The target is a CENP-V/GFA domain-containing protein from leotiomyceta, possibly one domain of a longer chain: MPTGSCLCGAIKVAYTGEPLHTAVCYCHDCRKMNNVQVFQIPKANFTVTQGEPKVYTKISDHGNEIHNHFCGACGTTLFRTGGSPLMKDNVGLRAGVLDDQSILDKPPAVEVYVDRRPQWIQPIENAVQLNSKYERV

The starting design is a 76-residue minibinder: GEVNLEKFSKEELKDILKFVQDKKEKGELEDIDDDDLGYIMMYLHLAIAKKISNLSNFQKEMNKLVDRYLEYKKKQ

The two are predicted to dock like this:
């Protein structure tokens, strides 16, 4: 059972099973969150096992509420909830909070918004490359 | 029922993806949330690349798009 925690250890999370997908996103919001890789996980497989994250809610450009969960003590962003109707039963876990290095050593399945990737960052080998229109490049 | 993308060949999946892209560009998928369409296109790309095979969490919207695609193909 993979586990994760915020920087100060006050908030802990865990999940079961495999993520629905793993992705690196270069969109504006993901850049500001300082977290590149996301594991998309069904809510039924995800648990906050310790502590209570604070929540920041924004509205997407398409009118969907997005809830960003973070540690109020240390500022670590841990996961997002909400979003589009199809995604409302999932969480977007920020893979950087995971404790097990071997999970992190596996490359993501896809990079998205790669038209916004900083020019000094190389594409991840064998990851599907999609631009901001979800077109393969 | 569960959409099983393994029933579709790689070329059929590419054709479904092109159908979705073309209909979105023409404004003919406005009944589907725009963020959902993005995720659907991403999952089709991942299925084509053999990175995933199961779309159960997208069953309803994926079934709708596949049904529209199959109806479109009948008229080709």
């Amino acid at each position: 059972m993979p586990t994760g925690s915020c920087l100060c250890g006050a908030i802990k999370v865990a999940y079961t099973g495999e993520p629905l997908h793993t992705a690196v996103c270069y969109c504006h919001d993901c850049r500001k969150m300082n977290n590149v890789q996301v594991f998309q996980i069904p809510k039924a497989n995800f648990t906050v096992t310790q502590g209570e994250p604070k929540v920041y809610t924004k509205i997407s450009d398409h009118g969907n509420e997005i809830h960003n969960h973070f540690c109020g003590a240390c500022g670590t962003t841990l996961f997002r909830t909400g979003g589009s109707p199809l995604m409302k039963d999932n969480v977007g876990l920020r893979a950087g909070v995971l404790d097990d290095q071997s999970i992190l050593d596996k490359p993501p399945a896809v990079e998205v918004y790669v038209d916004r990737r900083p020019q000094w960052i190389q594409p991840i080998e064998n990851a599907v490359q999609l631009n901001s229109k979800y077109e393969r490049v | 029922g569960e959409v099983n993308l393994e029933k579709f060949s790689k070329e059929e999946l590419k054709d479904i993806l092109k159908f979705v892209q073309d209909k979105k560009e023409k404004g003919e998928l406005e009944d589907i949330d725009d963020d959902d369409l993005g995720y659907i296109m991403m999952y089709l790309h991942l299925a084509i690349a053999k990175k995933i095979s199961n779309l159960s969490n997208f069953q309803k919207e994926m079934n709708k798009l596949v049904d529209r695609y199959l109806e479109y193909k009948k008229k080709q």

The binder lays its second helix across the site. One end meets a polar patch around the target's His62, Asn64 and Ser84, beside Leu86 and Met87. The rest covers the target's His21, Ala109, Val110, Val128 and Leu130, with Tyr134 and Arg136 along the edge.

Every structure and outcome here comes from computer prediction, with nothing measured in an experiment. Each round changes the incumbent, the best binder so far.

## Round 1: Four contact residues

What do D33E, M42L, Y43K and L46M do together?

Result: Computed binding goes down sharply. The variant has no reliable placement on the target. In the starting binder, Met42, Tyr43 and Leu46 cover the target's His21 and nearby hydrophobic residues, while Asp33 hydrogen-bonds to its Asn64. Disturbing that much surface may be too costly, but no single change can be blamed.

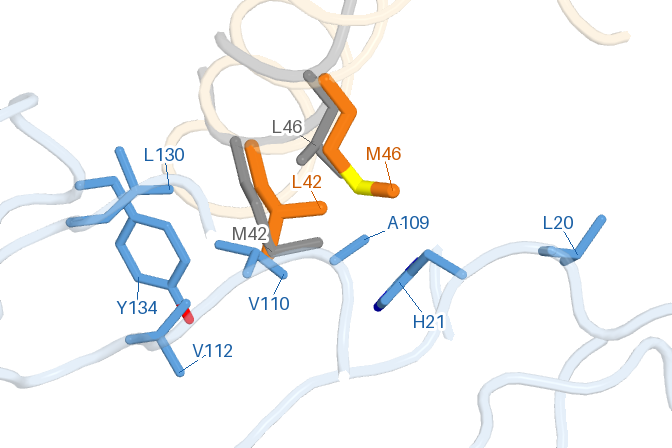
M42L and L46M near the target's His21, Val110 and Leu130, with old side chains gray, new ones orange and target residues blue. In every panel, a dashed line is a polar contact in that particular model; the text follows the consensus of the predictions, so the two can differ.

## Round 2: Proline, tyrosines and an acid

How does the binder take D36P, G38Y, L46Y and F58D?

Result: It scores far below the incumbent, with no dependable bound structure. Proline cannot reproduce Asp36's side-chain hydrogen bond to the target's Ser84, and aspartate puts a charge where Phe58 lay against the target's Leu86 and Met87. Either could contribute, as could the bulky tyrosines.

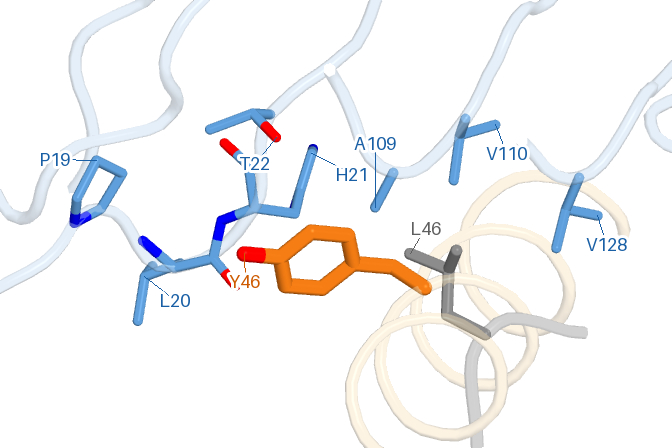
L46Y beside the target's Ala109, Val110 and Val128.

## Round 3: Positions 35 and 52

What follows from D35E and I52P?

Result: The pair is predicted to be beneficial and becomes the incumbent. Asp35, early in the second helix, hydrogen-bonded to the target's Ser60 and Asn64. The longer Glu35 gives up Ser60, keeps Asn64, and adds a salt bridge to the target's Arg80 and a hydrogen bond to its Ser84 backbone.

Pro52 only grazes the target, but nearby binder Asn54 now makes a backbone hydrogen bond with the target's Leu20. Longer reach and a stiffer loop could both help.

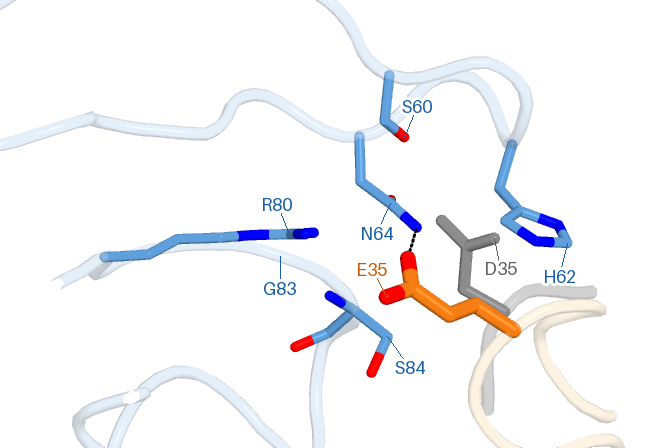
D35E among the target's Ser60, Asn64, Arg80 and Ser84.

## Round 4: Arginine and tryptophan

Where do Q21R and Y43W leave the design?

Result: Computed binding goes down. Trp43 keeps tyrosine's hydrogen bond to the target's His21 and also touches its Leu86 and Met87, but binder Glu35 loses its salt bridge. Arg21, in the binder's first helix, holds no lasting contact. The larger ring may nudge the interface out of alignment.

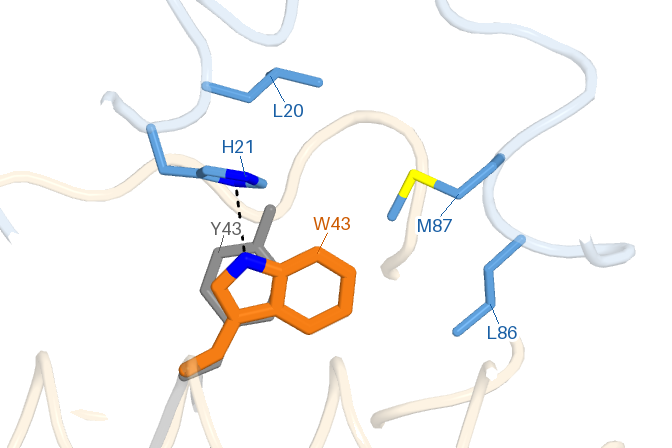
Y43W beside the target's His21, Leu86 and Met87.

## Round 5: Two polar side chains

What happens with D33S and Y43Q?

Result: The pair is predicted to be strongly deleterious, and no convincing complex forms. Serine is shorter than Asp33, which reached the target's Asn64 and Pro85. Glutamine can hydrogen-bond but lacks the ring Tyr43 laid against the target's His21. Either loss might matter.

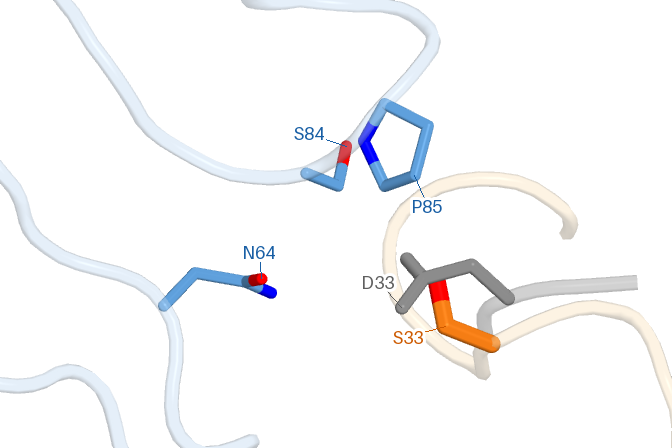
D33S near the target's Asn64, Ser84 and Pro85.

## Round 6: Around the helix start

How do D34N, D36H, G38K and N54Q fare?

Result: The set scores below the incumbent. Binder Lys38 gains a hydrogen bond to the target's Ser132 backbone, and Gln54 preserves the link to its Leu20. However, Asn34 drops the hydrogen bond to the target's His62, His36 drops those to Ser84 and Leu86, and both bonds to the target's Asn64 vanish. The acids seem to support a shared polar network.

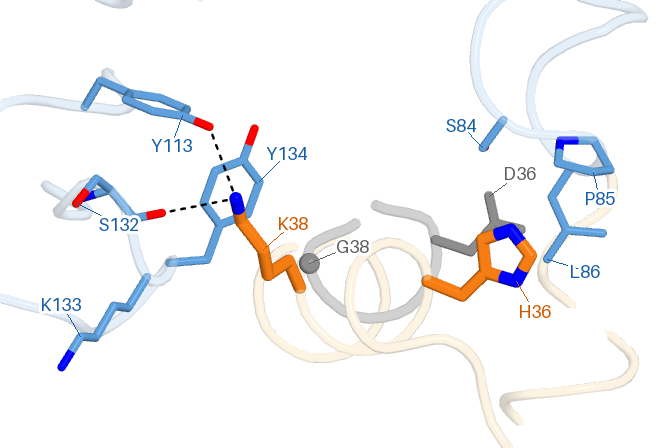
D36H and G38K with the target's Ser84, Leu86, Ser132 and Tyr134.

## Round 7: Position 49

What does A49Y do alone?

Result: It is predicted to be neutral, so the incumbent stays. Ala49, late in the second helix, hardly reached the target, whereas tyrosine rests against and hydrogen-bonds to the target's Arg136. Meanwhile binder His45 loses its hydrogen bond, Leu46 one contact and Glu35 its salt bridge, so gains and losses may cancel.

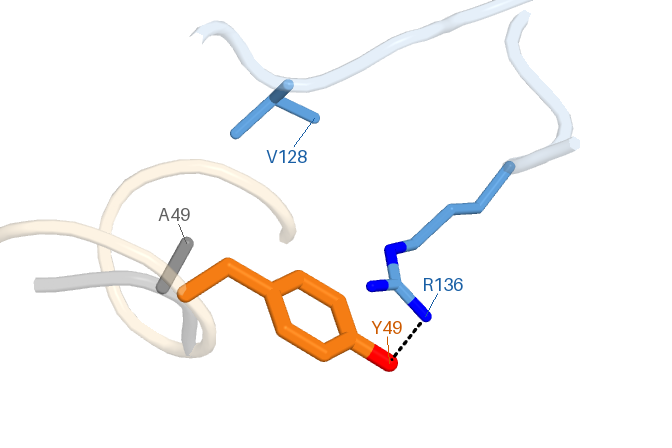
A49Y beside the target's Val128 and Arg136.

## Round 8: Position 41

And M41K by itself?

Result: Computed binding goes up, and Lys41 is carried forward. Like methionine, lysine lays its hydrocarbon stretch against the target's Tyr134, but it also hydrogen-bonds to the backbone of the target's Lys133. Other contacts shift too, yet this isolated change suggests that the edge suits a long side chain with a donor at its tip.

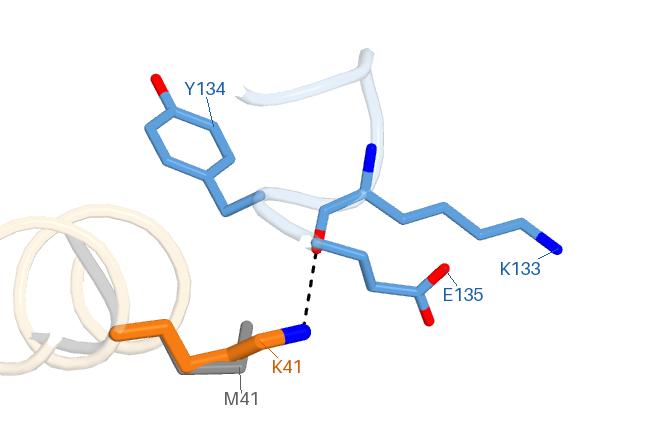
M41K beside the target's Lys133, Tyr134 and Glu135.

## Round 9: Helix and loop

What comes of H45N, L46Y, S53I and N54Y?

Result: Together they are expected to reduce affinity greatly. Binder Asn45 keeps only the target's Leu130, losing histidine's contact with Arg136 and hydrogen bond to the Tyr134 backbone. Tyr46 trades the target's Val128 for His21 and Thr22. In the binder's loop, Tyr54 loses the backbone bond to the target's Leu20, and Ile53 finds no partner. The new contacts apparently cannot replace the old.

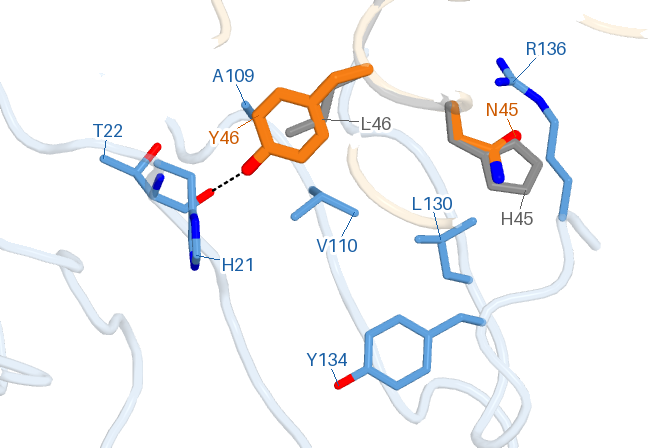
L46Y and H45N with the target's Thr22, Val110, Leu130 and Arg136.

## Round 10: Position 49 with Lys41

How does A49Y behave in the present incumbent?

Result: This time it is predicted to be deleterious. Tyr49 again meets the target's Arg136, now without a hydrogen bond. Binder His45 loses its bond to the target's Tyr134, and Lys51 lets go of the target's Ala109 and Asn126, with Lys50 taking over the latter. The ring seems to unsettle its neighbors.

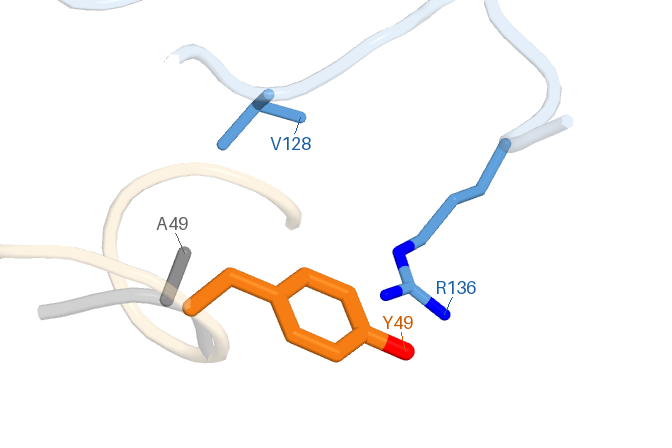
A49Y near the target's Val128 and Arg136.

## Round 11: Four hydrophobic replacements

What is the effect of K41V, A49L, K51Y and S56L?

Result: The variant lands far below the incumbent's score. Val41 still touches the target's Tyr134 but cannot make lysine's hydrogen bond, in keeping with round 8. Binder Tyr51 preserves the old contacts, Leu49 only brushes the surface, and Leu56 leaves the target's Leu20. The added hydrophobic surface appears to find little to cover.

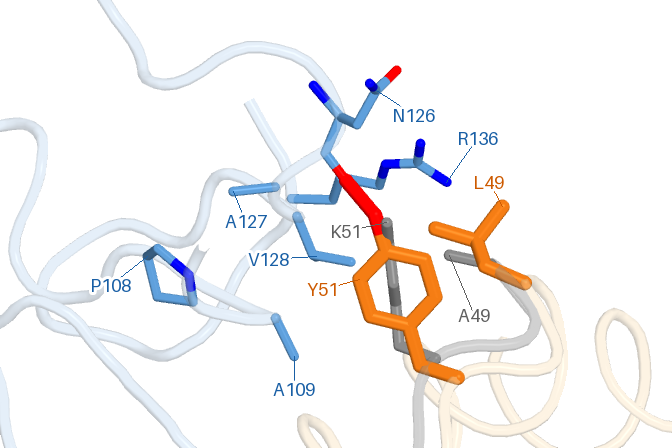
K51Y and A49L with the target's Ala109, Asn126, Val128 and Arg136.

## Round 12: Positions 24 and 49

What if K24V accompanies A49Y?

Result: The combination is expected to reduce affinity. Binder position 24 sits off the interface before and after. Tyr49 hydrogen-bonds to the target's Arg136, but His45 loses its bond to the target's Tyr134, as in every design with this tyrosine. That recurring trade may explain why it never pays.

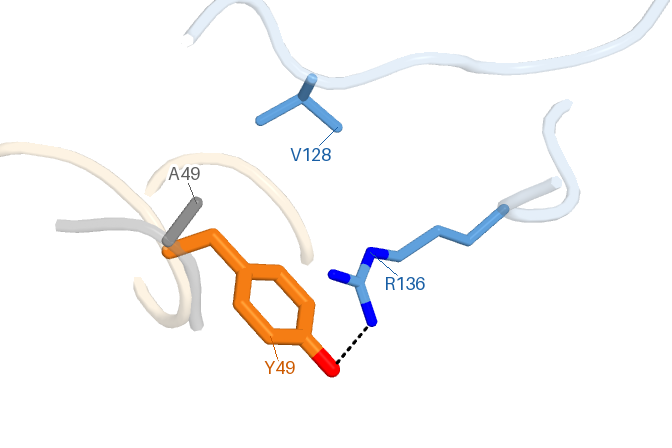
A49Y alongside the target's Val128 and Arg136.

## Round 13: Glutamate and serine

How do K14E and H45S turn out?

Result: Computed binding falls steeply. Glu14, in the first helix, forms a new salt bridge with the target's Arg136. The small Ser45 also touches that arginine but loses the target's Leu130 and Tyr134, and binder Leu46 slips off the target's Val110. Removing histidine is the likelier cause.

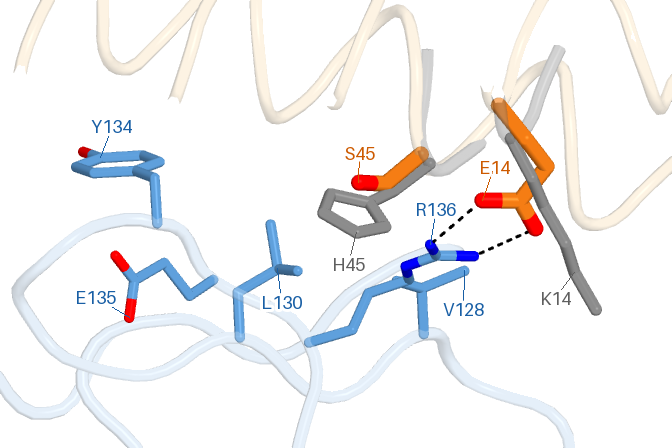
H45S and K14E near the target's Leu130, Tyr134 and Arg136.

## Round 14: A shift in charge

What do D33S, H45E, P52D and R68E bring?

Result: The set is predicted to be highly deleterious. Glu45 keeps the target's Leu130 and forms a salt bridge with its Arg136, but lacks the bond to the Tyr134 backbone. Binder Ser33, Asp52 and Glu68 make no stable contacts, and Lys51 and Asn54 lose their hydrogen bonds to the target, perhaps because the loop loosens without proline.

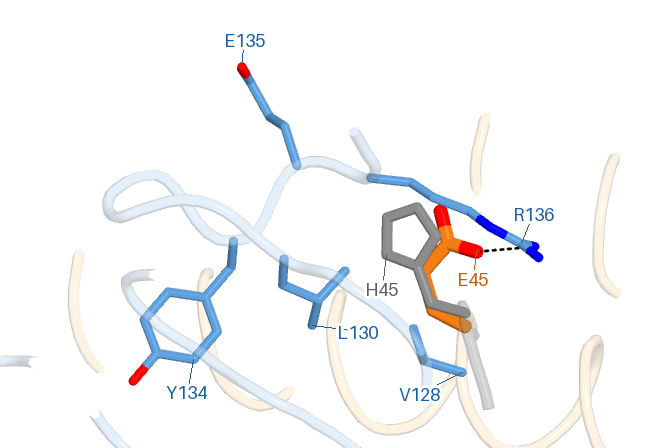
H45E among the target's Leu130, Tyr134 and Arg136.

## Round 15: Positions 35 and 54

What about E35T with N54D?

Result: The pair scores below the incumbent. Asp54 retains the backbone bond to the target's Leu20. The short, neutral Thr35 keeps only the target's Ser84, losing His62, Asn64 and Arg80. This supports the idea that position 35 needs reach and negative charge, though the changes are not separated.

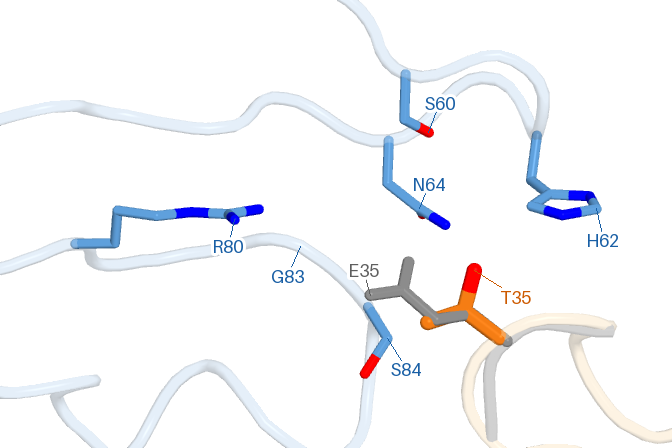
E35T near the target's His62, Asn64, Arg80 and Ser84.

## Round 16: Across the binder

How do K14E, N57S, M62V and N63D combine?

Result: They are expected to enhance affinity, and all four are kept. Glu14 again pairs with the target's Arg136, now with binder His45 intact. Ser57, in the loop, swaps asparagine's contacts with the target's Leu86 and Asp89 for a hydrogen bond to its Asn90. Val62 and Asp63, in the binder's third helix, stay off the interface. The salt bridge plausibly helps, but no variant isolates it.

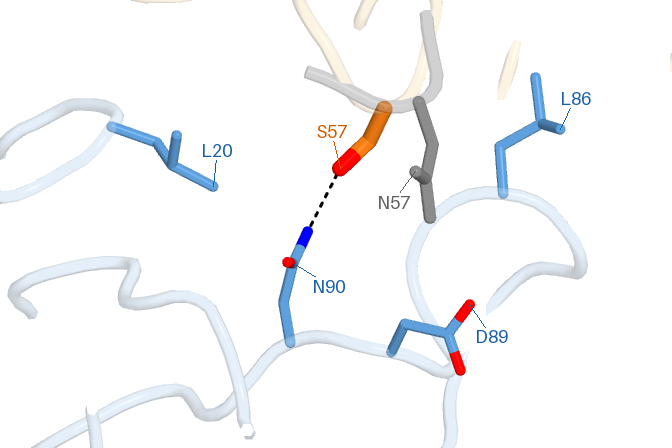
N57S with the target's Leu86, Asp89 and Asn90.

## What the target wants

The best design carries K14E, D35E, M41K, I52P, N57S, M62V and N63D: GEVNLEKFSKEELEDILKFVQDKKEKGELEDIDDEDLGYIKMYLHLAIAKKPSNLSSFQKEVDKLVDRYLEYKKKQ

It scores far above the starting binder, and its interface is predicted with confidence.

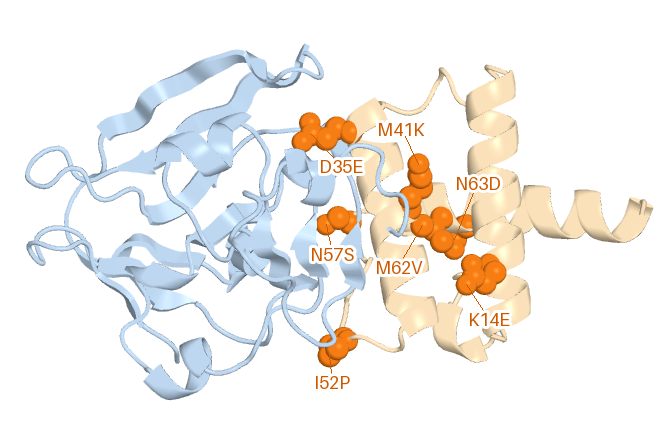
The final complex, with the target pale blue, the binder pale orange and side chains that differ from the start as orange spheres.

The predictions favor keeping the center of the binder's second helix: Met42 and Leu46 on the target's hydrophobic strands, Tyr43 on its His21, and His45 spanning its Leu130, Tyr134 and Arg136. Nearby, binder Phe58 covers the target's Leu86 and Met87. Every variant replacing one of these scores lower, though always with other changes present.

Around that center, they favor well-placed polar groups. Binder Asp33, Glu35 and Asp36 hydrogen-bond around the target's Asn64 and Ser84, although the salt bridge to its Arg80 comes and goes and is absent from the final model. Lys41, the only gain shown in isolation, supplies a long donor for the target's Lys133 backbone. Glu14 offers an acid to the target's Arg136, and the binder loop holding Pro52 and Ser57 hydrogen-bonds to the target's Leu20, Asn126 and Asn90.

The predictions argue against bulk at binder position 49, larger rings at 43 or 46, short side chains at 35, and any new contact that costs His45 its hydrogen bond.